# Shaping a Minibinder for a Polyketide Cyclase Family Protein

The target, a polyketide cyclase/dehydrase/lipid transport protein from *Gymnodinialimonas phycosphaerae*: MIVMTVTARYRKDPDILFAEVLDFDMLRRDLGGLVDYHGLPSGHAFEGQTYSFTPVLWTWFRFPEVHVTSLSIDATAREWRARSVSANMHEMHHLTRIVPDGDSCLWVDRYDMLGPPPGRLMRALSRHIQKAGHRRRRARDIRVKFERP

The starting binder, 73 residues long: SSKEEVARAKAALEDVKTEIFQLLSDNDPFNDGDDGGNGEKLSPEDYRKRLADLVAQGAVAERKYRDAVAAAQ

The target site combines an aromatic patch (Trp58, Trp60, Phe61) with a helix bearing Leu121, Leu125 and several basic residues. The binder meets it with two helices and their connecting loop.

Structures and outcomes here are computed, so read every effect on binding as a prediction. Each mutant is made from, and compared with, the template, meaning the best design so far. Residues below belong to the binder unless marked as the target's.

## The loop and the second helix

Q: What do Asp28→Ala and Pro29→Ala do?

A: The mutant is about level by the score, so the template stays. In the loop, position 28 loses its salt bridge to target Arg127, and Phe30 loses contact with target Arg127 and Lys131. Position 29 has no steady partner either way. These loop contacts appear dispensable.

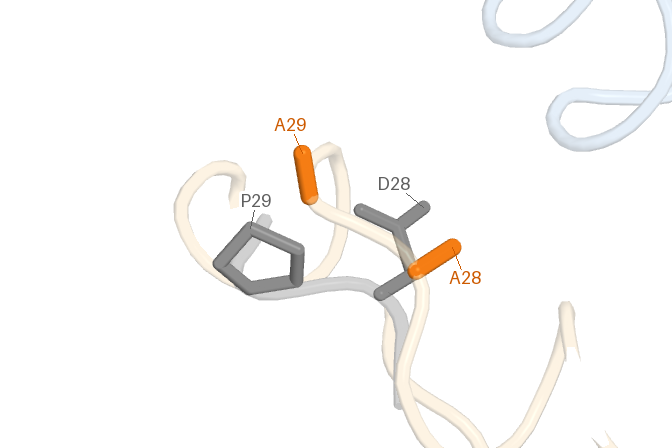
Asp28→Ala and Pro29→Ala, with old side chains gray and new ones orange; target residues, blue in other close-ups, are too distant to draw. Only one of the repeated predictions is pictured each time, with dashes for its possible hydrogen bonds; the text goes by what most predictions agree on, which may be fewer bonds.

Q: How do Glu19→Gln and Ala59→Lys fare?

A: This mutant is superior by the score and becomes the template. Lys59, in the second helix, rests against target Trp60 as alanine did, and its longer chain may cover more of the ring. Position 19, in the first helix, has no steady target contact before or after. Either replacement could be responsible.

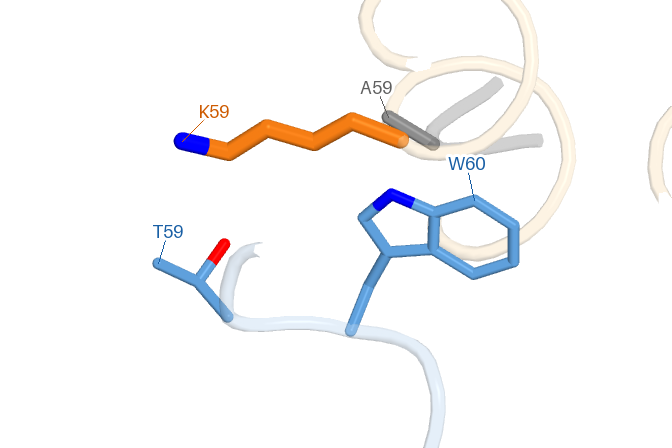
Ala59→Lys beside target Thr59 and Trp60.

Q: What follows from Val55→Leu with Gly58→Leu?

A: Binding is far less likely by the model, which cannot place the mutant reliably. In the template, Val55 lies against target Trp58 and makes a backbone hydrogen bond to target Trp60, which Gly58 just grazes. Larger side chains may crowd this close approach.

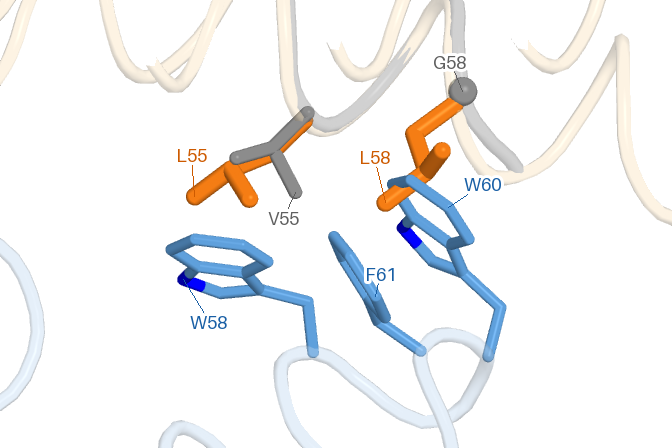
Val55→Leu and Gly58→Leu with target Trp58, Trp60 and Phe61.

## The helical faces and nearby loop residues

Q: What is the effect of Phe21→Lys and Leu24→Glu?

A: The pair is far inferior by the score, and no dependable complex emerges. Phe21 had contacted target Phe61, Leu121 and Leu125, while Leu24 met target Leu125 and His128. Burying charges against this largely nonpolar surface is probably costly.

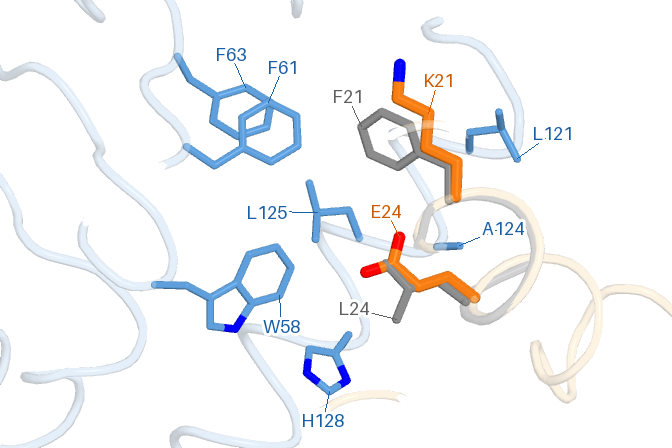
Phe21→Lys and Leu24→Glu facing target Phe61, Leu121, Leu125 and His128.

Q: How does Ile20→Leu with Gly58→Leu compare?

A: By the model, it is much less likely to bind, and its placement is uncertain. Ile20 had fitted against target Trp58 and Trp60. Leucine's different branching could spoil that fit, though bulk at position 58 is again a suspect.

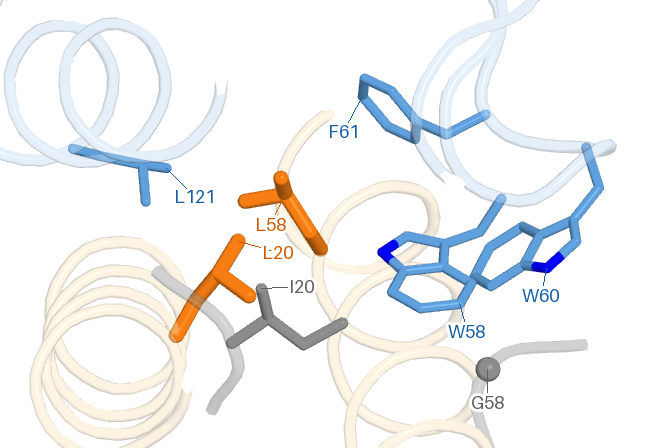
Ile20→Leu and Gly58→Leu near target Trp58, Trp60 and Phe61.

Q: What about Asp34→Gln with Gly58→Val?

A: The score rates this mutant far inferior, and it has no trustworthy bound structure. Asp34, in the loop, had no steady target contact, so suspicion falls on Val58. Even this smaller branched side chain may not fit beside target Trp60.

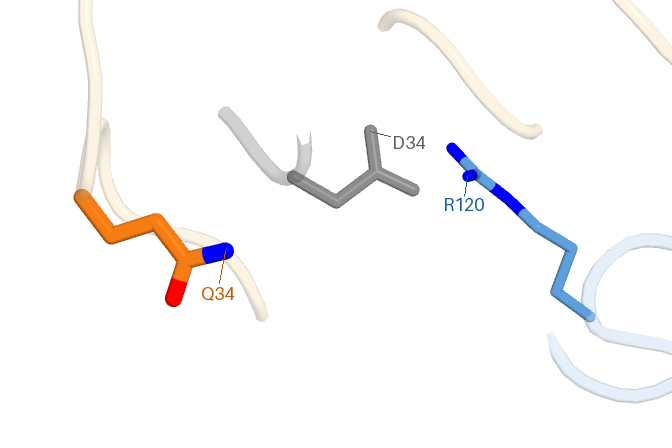
Asp34→Gln with target Arg120.

Q: What happens with Lys17→Phe and Asn31→Lys?

A: The model finds binding far less likely and settles on no reliable arrangement. Lys17 had lain along target Trp60 and Phe61, whereas Asn31 had no steady partner. A rigid ring may fit poorly where a flexible chain sat, although the added loop charge could also matter.

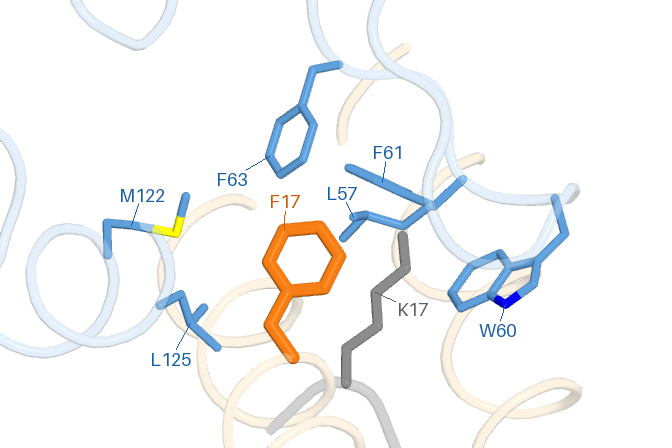
Lys17→Phe among target Trp60, Phe61 and Phe63.

Q: Where do Val16→Ile and Ser25→Phe leave the design?

A: It is more likely to bind by the model, and both replacements join the template. Position 25, in the first helix, trades a hydrogen bond to target Arg120 for packing against target Arg120 and Leu121. Asp35 also gains a salt bridge to that arginine. Added nonpolar contact plausibly helps, but Ile16, which like valine has no steady target contact, may contribute indirectly.

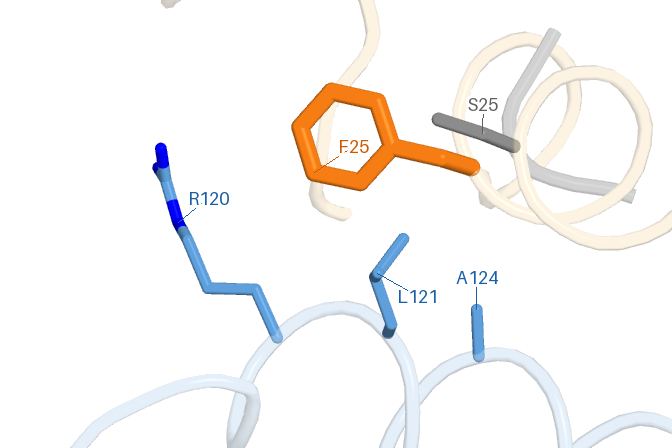
Ser25→Phe beside target Arg120, Leu121 and Ala124.

## Around target Arg127 and Trp60

Q: How do Phe30→Met and Glu62→Leu affect the prediction?

A: They make the design far inferior by the score, with its position on the target unresolved. Phe30 had leaned on target Arg127, and Glu62 on target Trp60. Glutamate may suit the edge of the aromatic patch by offering a short hydrocarbon stretch with a water-friendly tip, but the two effects cannot be separated.

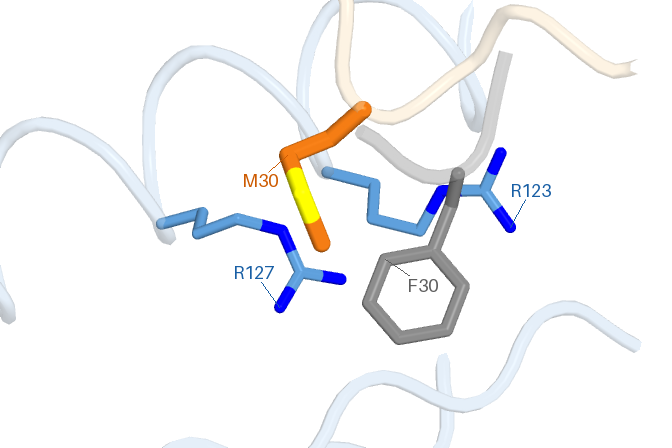
Phe30→Met with target Arg123 and Arg127.

Q: What comes of Phe30→Glu with Val55→Ile?

A: The result is superior by the score and is the new template. Glu30 still lies against target Arg127, now offering an opposite charge, though no salt bridge appears. Ile55 keeps valine's contact with target Trp58 and its backbone hydrogen bond to target Trp60. With the partners unchanged, better charge matching or fuller packing are only possible explanations.

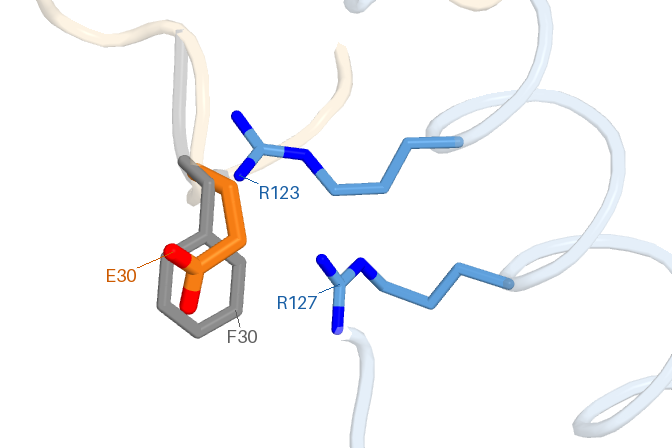
Phe30→Glu with target Arg123 and Arg127.

Q: How do Asp32→Ala and Arg63→Gln fare?

A: Binding is about equally likely by the model, and the template is kept. Neither position holds a steady target contact before or after. Asp28 picks up packing against target Arg127, without evident benefit.

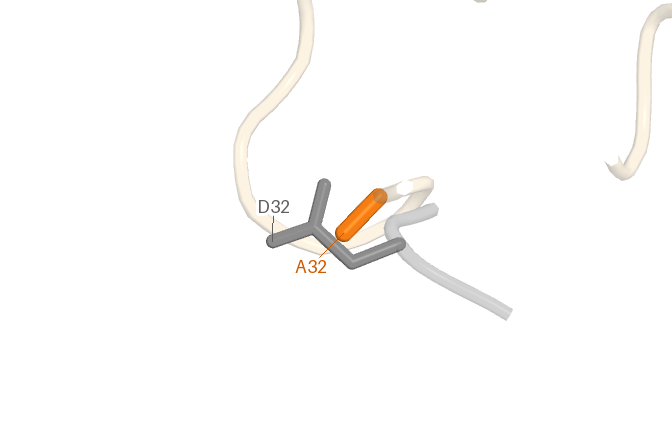
Asp32→Ala, with no target residue near enough to draw.

Q: What do Gly58→Asn and Glu62→Ser do?

A: This mutant is far inferior by the score and cannot be placed with confidence. Both original residues faced target Trp60. Asparagine may crowd the ring where glycine only brushed it, while serine may be too short to replace glutamate's contact.

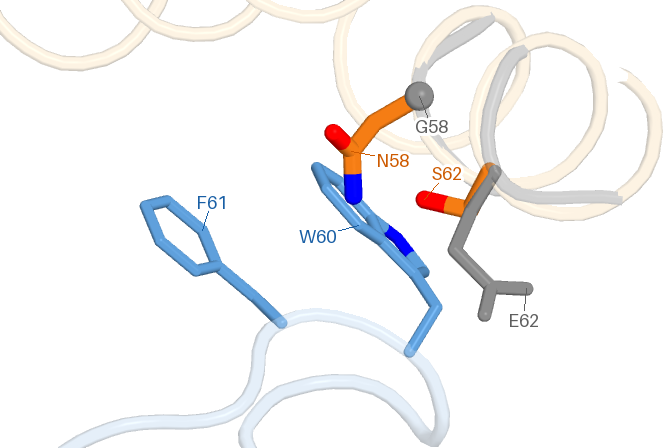
Gly58→Asn and Glu62→Ser near target Trp60 and Phe61.

## Along the target helix

Q: What is the effect of Asp28→Tyr with Ile55→Leu?

A: By the model, binding becomes much less likely. Asp28 had touched target Ala124 and formed a salt bridge with target Arg127; Tyr28 instead meets target Arg127, His128 and Lys131. Leu55 keeps isoleucine's contacts, but the binder shifts.

Leu24 gains target Trp58 and Phe25 gains target Ala124. Meanwhile Phe21 loses target Phe63, Glu30 loses target Arg127, and Asn31 loses a hydrogen bond to target Arg123. The new contacts apparently come at the expense of a better overall fit.

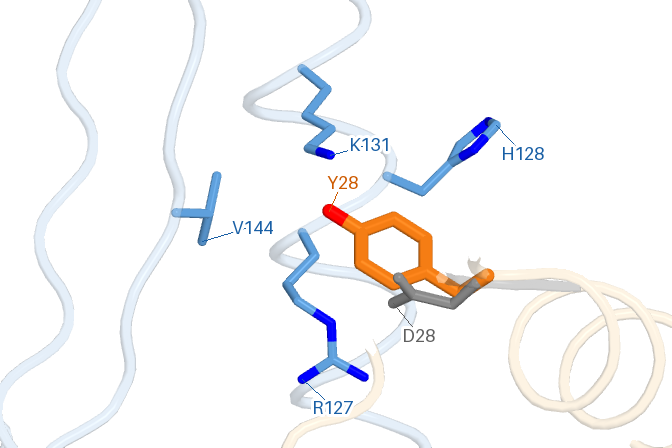
Asp28→Tyr beside target Arg127, His128 and Lys131.

Q: How does Leu24→Lys with Asp28→His compare?

A: It is far inferior by the score, with no reliable complex. Lysine puts a charge where Leu24 nestled against target Leu125 and His128, and histidine removes the acid that paired with target Arg127. Since alanine was tolerated at position 28, Lys24 is the likelier cause.

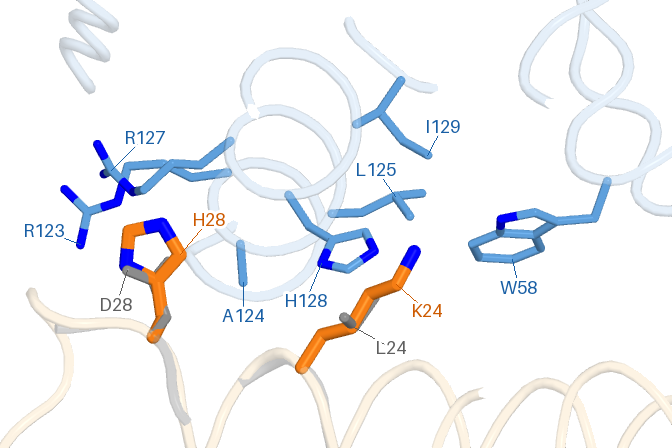
Leu24→Lys and Asp28→His with target Ala124, Leu125, Arg127 and His128.

Q: What follows from Leu24→Gln and Tyr47→Ala?

A: The mutant is far less likely to bind by the model, and its bound structure is uncertain. Glutamine brings a polar group to leucine's place against target Leu125 and His128. Alanine cannot make the hydrogen bond that Tyr47, in the second helix, formed with target His128. Either loss could matter.

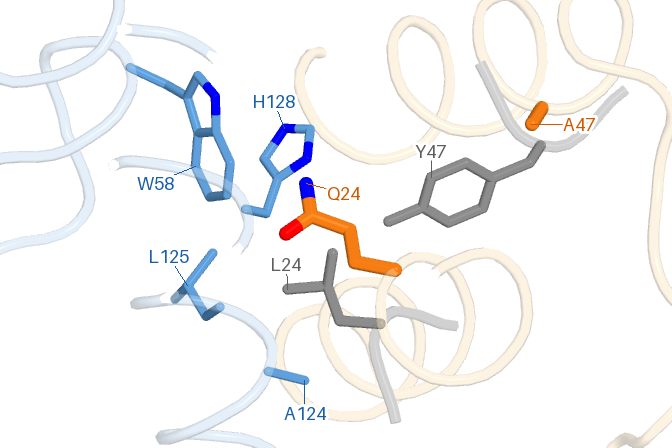
Leu24→Gln and Tyr47→Ala near target Leu125 and His128.

Q: And Leu24→Tyr with Tyr47→Asp?

A: By the score this pair is far inferior, and no convincing placement results. Tyrosine may be too large or polar for leucine's niche, and aspartate probably cannot reach target His128 as Tyr47 did. Again, neither replacement is tested alone.

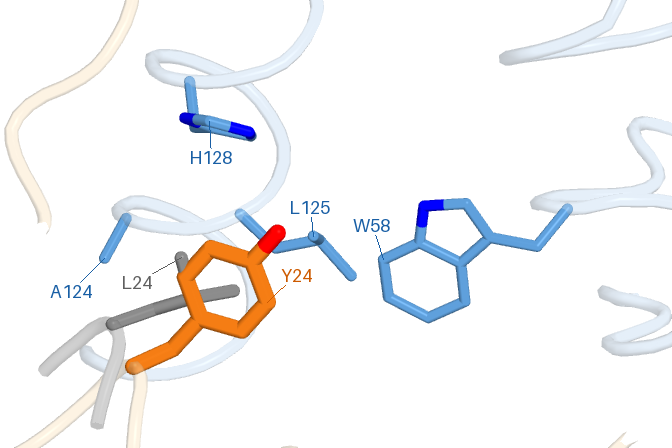
Leu24→Tyr among target Trp58, Ala124, Leu125 and His128.

Q: What happens with Leu24→Val and Asp28→Phe?

A: The mutant is on a par by the score, so the template stands. Val24 retains target Leu125 and His128 and adds target Ala124. Phe28 gives up the salt bridge and only skims target Ala124 and His128.

Nearby, Phe25 gains target Ala124, and Glu30 swaps packing against target Arg127 for a backbone hydrogen bond to it and a salt bridge to target Arg123. Asn31 loses its bond to target Arg123, and Leu51 its contact with target His128. Valine probably preserves the compact, nonpolar character that position 24 favors.

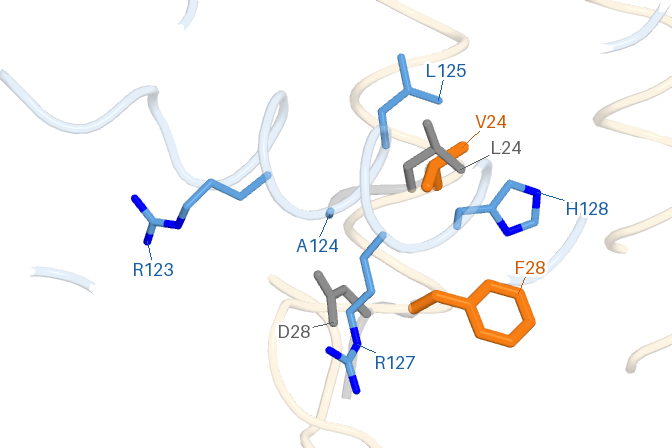
Leu24→Val and Asp28→Phe with target Arg123, Ala124, Leu125, Arg127 and His128.

## The whole interface

The best design is the template formed by Phe30→Glu and Val55→Ile, which also carries Glu19→Gln, Ala59→Lys, Val16→Ile and Ser25→Phe. It is far superior to the start by the score, and its interface is confidently predicted.

Its sequence: SSKEEVARAKAALEDIKTQIFQLLFDNDPENDGDDGGNGEKLSPEDYRKRLADLIAQGKVAERKYRDAVAAAQ

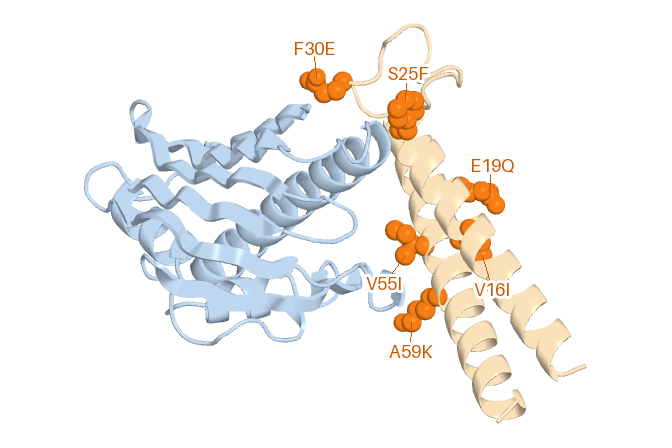
The final complex, with the target pale blue, the binder pale orange and side chains that differ from the start as orange spheres.

The predictions favor a close fit around the target's aromatic patch. Leu13, Lys17, Ile20, Lys59 and Glu62 surround target Trp60, while Ile20 and Ile55 cover target Trp58. Aliphatic groups, including the stems of charged residues, seem to suit this patch, with valine or isoleucine at position 55 and glycine at 58.

Against the target helix, they favor phenylalanine at positions 21 and 25, leucine or valine at 24, and keeping Tyr47 for its hydrogen bond to target His128. Acidic loop residues at 28, 30 and 35 complement the target's arginines, although the Asp28 salt bridge appears optional.

Because every mutant pairs two replacements, the cautions are inferences. The predictions argue against a side chain at position 58, a charge at 21, and charged, polar or bulky residues at 24. They also suggest leaving Lys17, Ile20 and Glu62 in place and avoiding leucine at 55.